Mutating a nanobody against a Shewanella STAS domain-containing protein

Target, possibly one domain of the full protein: MTDQTIKLDSELTIRNIQPIFARLSELLTHDKLLHIDVSQLSRVDTAGAQLLYLFSQTCNARSLKVEWQGGQPELRSNLKSLGIVIPELQSDTQEKML

Starting nanobody: QVQLVESGGGLVQAGGSLRLSCTASGRTFSINATAWFRQAPGKEREFLATVYFDDDEAYYMDSVKGRFTISRDKGKNTVYLQMDSLKPEDTAVYYCTAKLKDPPYLRYWGQGTQVTVSS

The two are predicted to dock like this:
């Protein structure tokens, strides 16, 4: 399975975005489960947030098989302050149906 | 729209086996995939395995591949996680989840079931 995994480090910013963008673009060409692990990610700038947003929107629009792992409160706060919503990272707002 | 109930957790010796069950109710036709996660004390939740209902394809993280098997019983709306060769580091609360067909990002969570592996 896990050859389709990308694990992000503590930050995703303009300084390190190019190789991550390239890796995510490559993953989008495969017909397998995509696993994106953001469990260590805490700091994003606008470029990083927009990349995650684009990846989420693309996966959803194409109905790709994707599993997101992690989403620290700090990451969610940073995304909120940038005005960017990534549905898969709103796990504290996903409640089981009553 | 969808309720999930896990069962089958408990205490087991290292090297042993345990089978978790997750029964779905409600609008079960709306489910695209089920997945198992776990969370050990002081650690983040960890994705383990998923099965997609349209093609019955199952996917496993390397940490459990070869030891855990996800399967389903369509007649009972039940998904199973067979856990073999259990290790103390598998000790965690195990969660069953379901992703909907529409919207595809919406996920429902069960309450969790405790698995404790003793040496």
């Amino acid at each position: 399975m896990t050859d389709q995994t990308i694990k992000l480090d503590s930050e995703l910013t303009i300084r390190n975005i190019q190789p991550i963008f390239a890796r995510l673009s490559e993953l989008l060409t495969h017909d397998k489960l995509l696993h994106i692990d953001v469990s260590q990610l805490s700091r994003v700038d606008t470029a990083g947030a927009q990349l995650l947003y684009l990846f989420s929107q693309t996966c959803n629009a194409r109905s790709l098989k994707v599993e997101w792992q992690g989403g620290q409160p700090e990451l969610r706060s940073n995304l909120k302050s940038l005005g960017i919503v990534i549905p898969e990272l709103q796990s504290d707002t996903q409640e089981k149906m009553l | 729209q969808v309720q999930l109930v896990e069962s089958g957790g408990g205490l087991v010796q290292a090297g042993g086996s345990l089978r978790l069950s997750c029964t779905a109710s409600g609008r079960t036709f709306s489910i695209n995939a089920t997945a198992w996660f776990r969370q050990a004390p002081g650690k983040e939740r960890e994705f383990l395995a998923t099965v997609y209902f349209d093609d019955d394809e199952a996917y496993y993280m390397d940490s459990v591949k070869g030891r855990f098997t996800i399967s389903r019983d369509k007649g009972k709306n039940t998904v199973y996680l067979q856990m073999d060769s259990l290790k103390p580091e598998d000790t965690a609360v195990y969660y069953c989840t379901a992703k909907l067909k529409d919207p595809p990002y919406l996920r429902y969570w069960g309450q969790g079931t405790q698995v404790t592996v003793s040496s």

The site spans the target's N-terminus, L33 and H35, the stretch from K65 to Q69, and helical residues N60, P87 and E88. The binder's F47 and CDR2 cover target L33, its D55 forms a salt bridge with target K65, and its CDR3 reaches target E67 and the helices. Numbering is sequential along each chain, not by an antibody scheme. All structures and binding effects here are computed, not measured.

1. The first mutant changes N to R at position 32 in CDR1, where the asparagine has no lasting hold on the target. As long as this mutation is included, the binder is predicted to outbind the starting design. R32 rests against target S63 and hydrogen bonds to the backbone of S63 and L64, probably because it is long enough to reach them. Binder D62 loses its hydrogen bond to target T2, but R32 is carried forward.

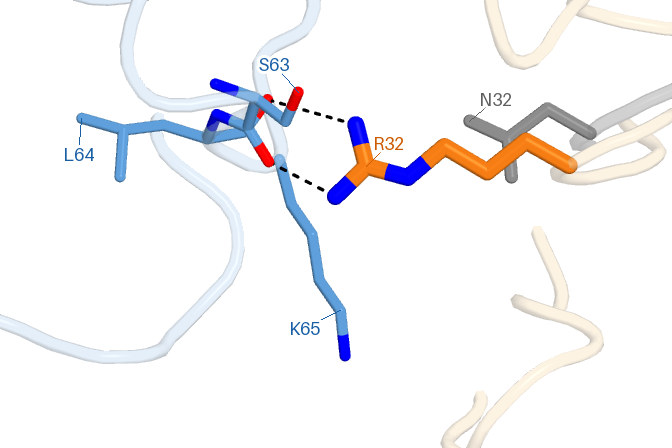
N to R at position 32 near target S63, L64 and K65, with the old side chain gray, the new one orange and target residues blue. Throughout, dashed lines are the polar contacts of just the one model drawn; some don't hold up in repeat predictions, and the text doesn't count them.

2. Next is Y to A at position 108, a CDR3 residue with no consistent target contact. This makes predicted binding about the same. Alanine makes no contact either, so the ring seems dispensable. The best design so far keeps Y108.

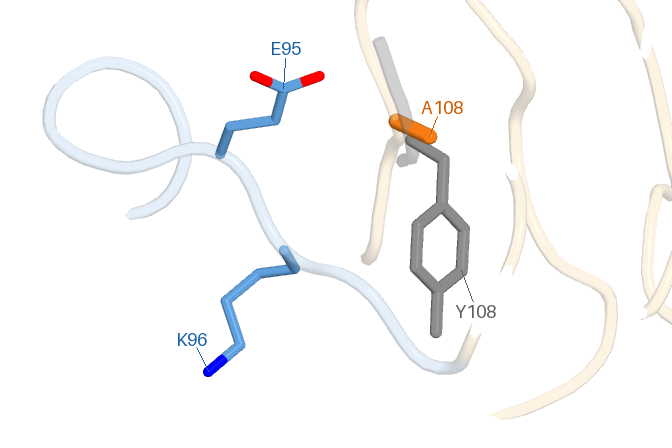
Y to A at position 108, with target E95 and K96.

3. This mutant combines Y to F at position 59, Y to V at 105 and L to A at 106. In CDR2, Y59 touches target K32, L33 and K65, hydrogen bonding to the last. In CDR3, Y105 lies against target N60, P87 and E88, while L106 has no regular partner. Basically, the combination pushes predicted binding downward. F59 retains only L33, while V105 keeps the tyrosine's neighbors. Less snug packing could be responsible, but no single mutation can be blamed, and none is kept.

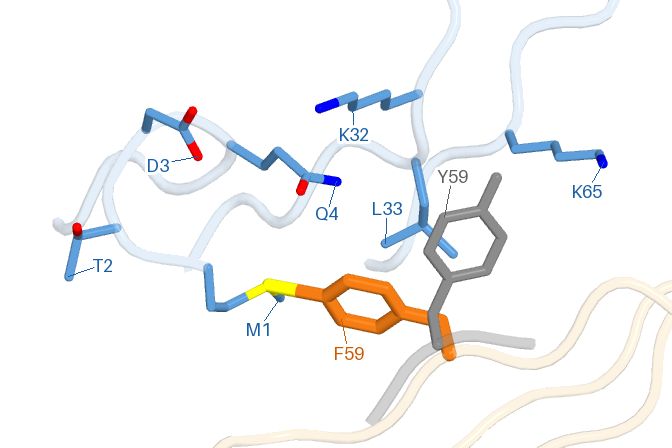
Y to F at position 59, with target residues including K32, L33 and K65.

4. Here we have Y to P at position 52, R to F at 107 and Y to F at 108. Y52 leans on target K65, R107 forms a salt bridge with target E67, and Y108 has no stable contact. With these included, the binder is expected to fall far short of the best design so far. The mutant cannot be placed reliably and is dropped. Proline may distort CDR2, and phenylalanine cannot replace the charge pair.

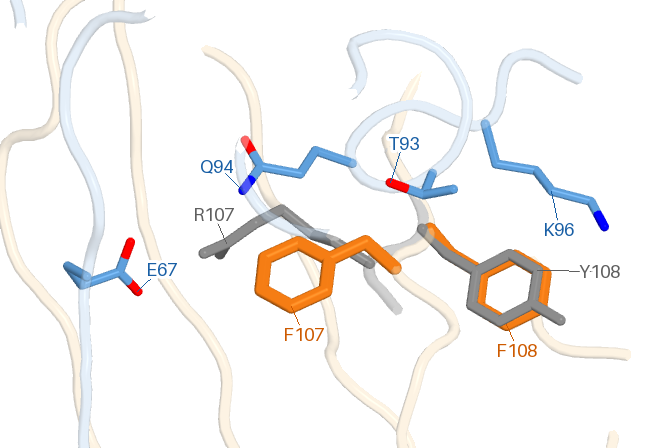
R to F at position 107 and Y to F at 108, laid onto the earlier pose, with target E67, T93, Q94 and K96.

5. Now take R to G at position 32, Y to M at 105 and L to R at 106. R32 holds the target backbone at S63 and L64, Y105 covers target N60, P87 and E88, and L106 is unengaged. These make modelled binding weaker. G32 and R106 find no partner, and M105 touches only N60. Giving up the backbone bonds and part of the helical patch plausibly explains it, and the set is discarded.

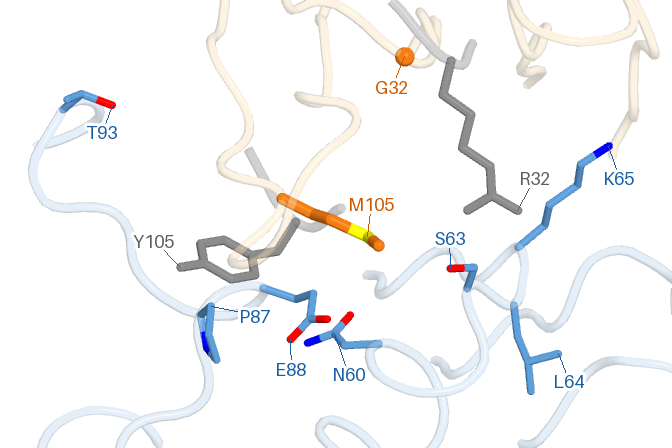
Y to M at position 105 and R to G at 32, with target residues including N60, S63, L64, P87 and E88.

6. Y to L at position 59 replaces the ring that meets target K32, L33 and K65. Basically, this moves predicted binding almost nowhere. Leucine keeps only L33, while binder F47 trades target L33 for H35 and Q69. The tyrosine's hydrogen bond to K65 therefore looks optional, and its loss alone is unlikely to explain mutant 3. Y59 stays.

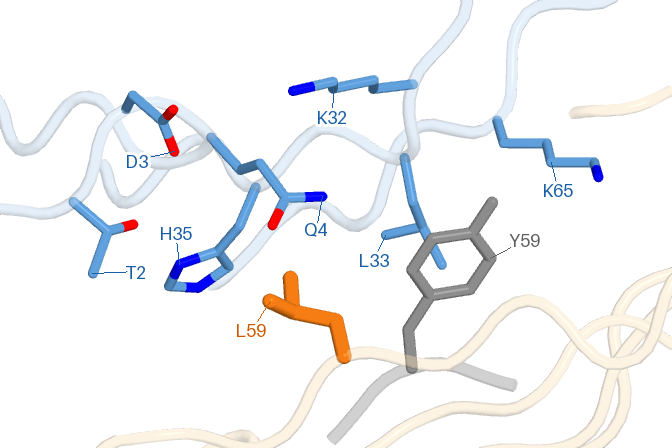
Y to L at position 59, with target residues including K32, L33, H35 and K65.

7. This one has R to P at position 32, D to L at 55 and R to S at 107. R32 bonds to the target backbone, while D55 and R107 form salt bridges with target K65 and E67 respectively. As long as these are included, the binder is predicted to badly underperform the best design so far. No trustworthy placement emerges, perhaps because so many polar anchors go at once. None is retained.

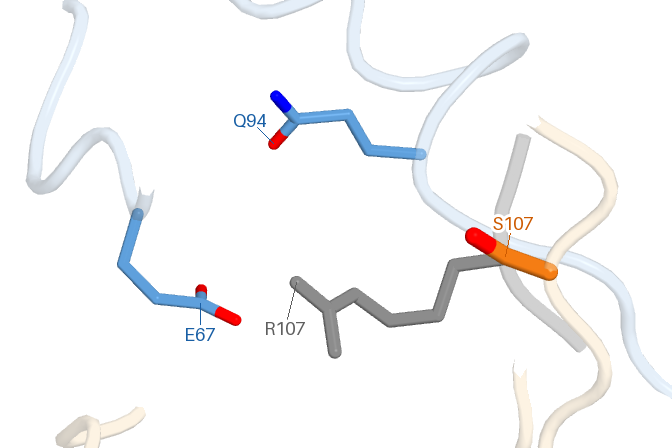
R to S at position 107, laid onto the earlier pose, with target E67 and Q94.

8. Y to F at position 52 removes the hydroxyl from the CDR2 ring beside target K65. This makes computed binding weaker. F52 still touches K65 and adds target L33, so the contacts don't explain the drop. Y52 stays.

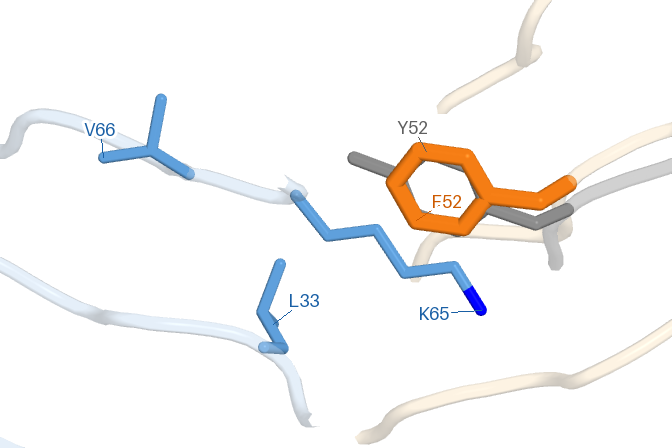
Y to F at position 52, with target L33, K65 and V66.

9. The mutations here are Y to W at position 59, Y to R at 105 and Y to R at 108. Y59 meets target K32, L33 and K65, Y105 meets target N60, P87 and E88, and Y108 has no lasting contact. Basically, the trio pushes predicted binding upward. W59 spreads over target Q4, K32 and L33, while binder E57 gains a salt bridge to K65. R105 keeps the tyrosine's neighbors and adds hydrogen bonds to target S56 and Q57, and R108 touches target E95. Broader packing and new polar bonds could both help, though this mutant cannot apportion credit. All three are carried forward.

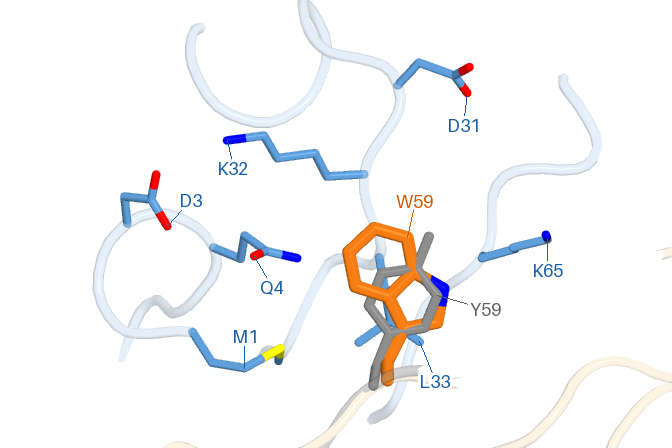
Y to W at position 59, with target residues including Q4, K32, L33 and K65.

10. Y to F at position 52 comes up again, with the tyrosine now against both L33 and K65 of the target. With it included, the binder is expected to trail the best design so far by a wide margin. F52 keeps those neighbors, though binder R32 loses its bond to the target's L64 backbone. The hydroxyl seems to matter: in some models, including mutant 3, Y52 hydrogen bonds to target E67, which phenylalanine cannot do. Tyrosine remains.

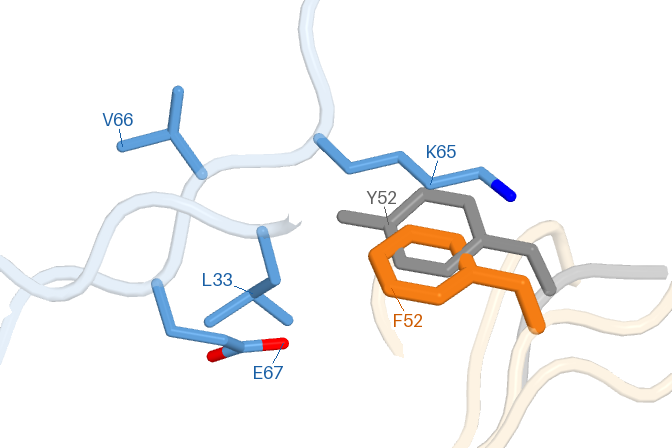
Y to F at position 52, with target L33, K65, V66 and E67.

11. A to Y at position 35 enlarges a CDR1 residue that only grazes target E67. This makes predicted binding much weaker. The complex has no dependable model, and my guess is that the ring crowds the space around E67. Alanine stays.

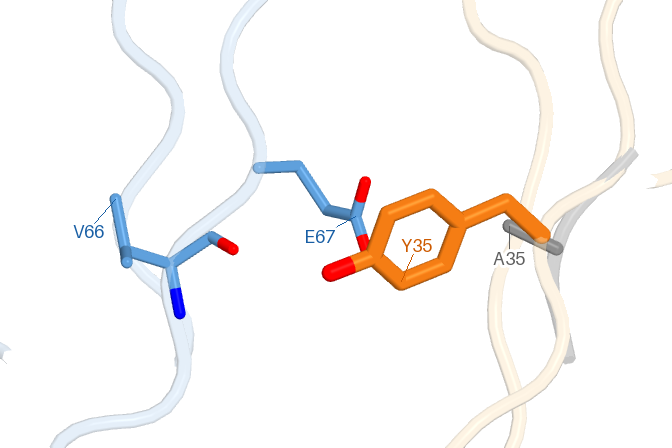
A to Y at position 35, laid onto the earlier pose, with target V66 and E67.

12. P to A at position 103 alters a CDR3 residue with no persistent target contact. Basically, it pushes modelled binding upward. Alanine makes no contact either, so the interface offers no direct explanation, though removing proline's backbone constraint might let the loop settle better. A103 is carried forward.

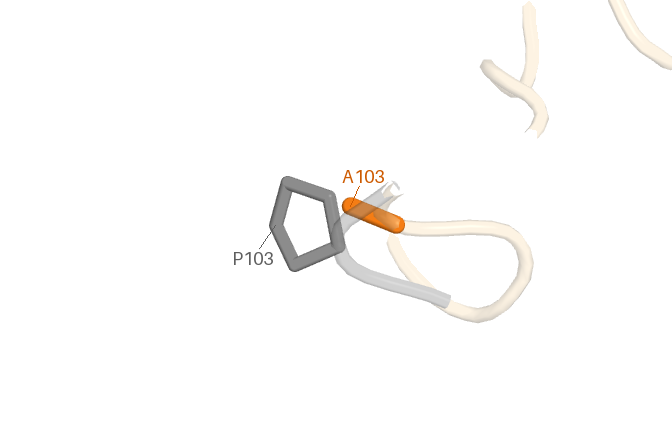
P to A at position 103, with no target residue close enough to draw.

13. This mutant carries A to Y at position 35, K to I at 99 and R to H at 105. A35 brushes target E67, and K99 pairs with E67 while bonding to the target's V66 backbone. R105 engages target S56, Q57, N60 and P87, and now shows a salt bridge to E88. As long as these are included, the binder is predicted to do far worse than the best design so far. Its position on the target is unresolved, and it is dropped. Y35 does that alone, so we learn little about the other two.

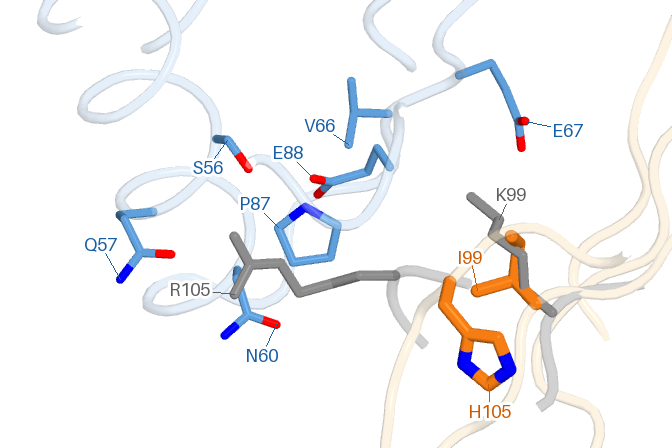
R to H at position 105 and K to I at 99, laid onto the earlier pose, with target residues including S56, Q57, V66, E67 and E88.

14. Next come P to A at position 104, R to H at 105 and L to T at 106. P104 skims target N60, R105 spans the helical patch from target S56 to E88, and L106 now rests on target P87. These make expected binding much weaker. H105 hydrogen bonds to N60 and touches P87 but loses S56, Q57 and E88, likely because histidine is shorter and mostly uncharged. A104 and T106 make no lasting contact, and binder T50 and Y52 lose hydrogen bonds to target E67. Any of this may contribute, and the set is discarded.

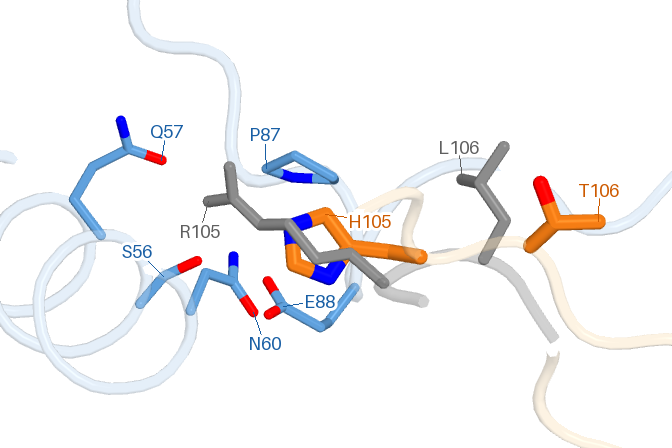
R to H at position 105 and L to T at 106, with target S56, Q57, N60, P87 and E88.

15. Consider R to F at position 32, D to L at 55 and R to K at 107. The old residues hold the target's S63 and L64 backbone, K65 and E67, respectively. Basically, these push predicted binding far downward. No convincing arrangement is found, and none is kept. Lysine preserves the charge at 107, but with the other polar anchors gone we can't tell whether it would suffice.

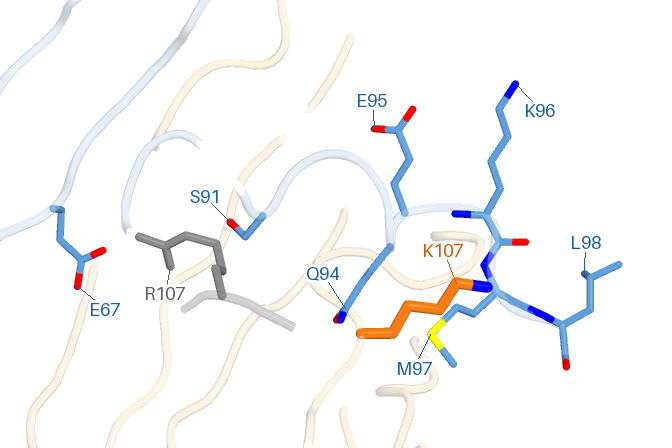
R to K at position 107, laid onto the earlier pose, with target residues including E67, Q94 and E95.

16. D to I at position 55 changes only the aspartate paired with target K65. With it included, the binder is expected to underperform the best design so far. I55 still touches K65 but cannot form a salt bridge. Binder E57 loses its own bridge too, and W59 trades target Q4 and K32 for K65. That lysine apparently prefers an acidic partner, and D55 stays.

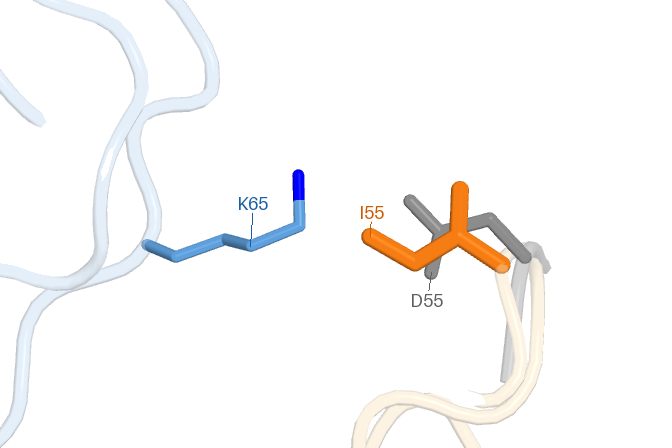
D to I at position 55, with target K65.

17. This mutant has W to R at position 59, R to S at 105 and L to K at 106. W59 covers target Q4, K32 and L33, R105 bonds to target S56, Q57 and E88, and L106 touches target P87. These make computed binding much weaker. R59 keeps L33 and hydrogen bonds to target T5, S105 touches only E88, and K106 disengages. The binder shifts, and its F47 loses a backbone hydrogen bond to target Q69. Loosening both regions together probably costs it its seat, and the mutations are dropped.

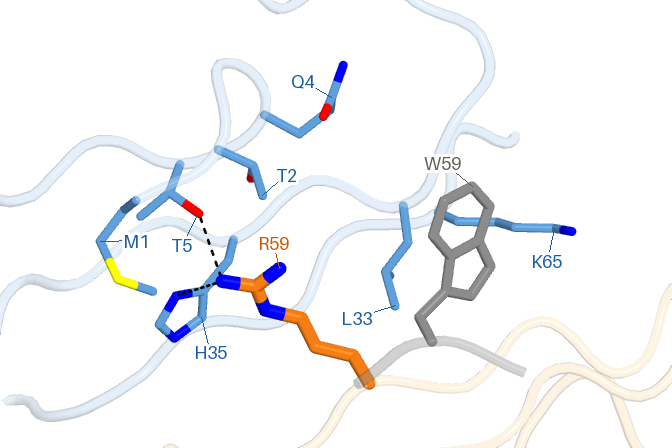
W to R at position 59, with target residues including Q4, T5 and L33.

18. R to Y at position 105 restores the starting residue in place of the arginine bonded to target S56, Q57 and E88. Basically, this pushes predicted binding far downward. Y105 lies against target N60, P87 and E88 without those polar bonds, and the binder again shifts and loses the bond from its F47 to target Q69. This isolates R105 as important in this background, probably through its reach and charge, and it stays.

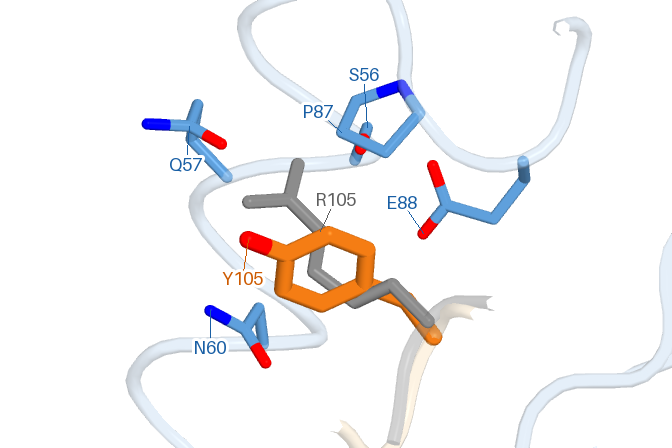
R to Y at position 105, with target S56, Q57, N60, P87 and E88.

The overall best is mutant 12, which carries R32, W59, A103, R105 and R108. It is predicted to bind far better than the starting design, with a confidently modelled interface.

Final nanobody: QVQLVESGGGLVQAGGSLRLSCTASGRTFSIRATAWFRQAPGKEREFLATVYFDDDEAWYMDSVKGRFTISRDKGKNTVYLQMDSLKPEDTAVYYCTAKLKDAPRLRRWGQGTQVTVSS

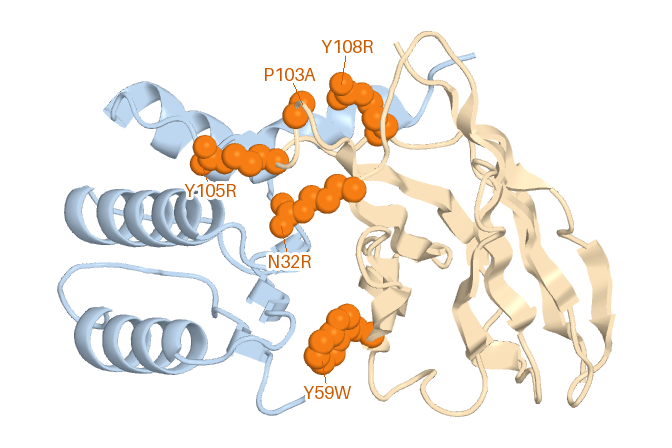
The final complex, with the target pale blue, the binder pale orange and side chains that differ from the start as orange spheres.

So what does this target want? The predictions favor long, positive side chains at binder positions 32 and 105: one arginine reaches the target backbone at S63 and L64, and the other links target S56, Q57 and E88. They also favor an acid at binder 55 facing target K65, supported by binder E57. Target E67 is surrounded by the binder's T50, Y52, K99 and R107. Of these, only the Y52 hydroxyl is tested alone, so the case for positive charges at 99 and 107 rests on their contacts and on combined mutations.

Around target L33, the models favor hydrophobic cover from binder F47, Y52 and position 59, where the final design has tryptophan and leucine can stand in for tyrosine. Keep position 35 small, and prefer alanine to proline at 103. Position 108 looks forgiving. Avoid bulk at 35, phenylalanine at 52, and replacing the charges at 55 or 105 with side chains that merely touch the same neighbors.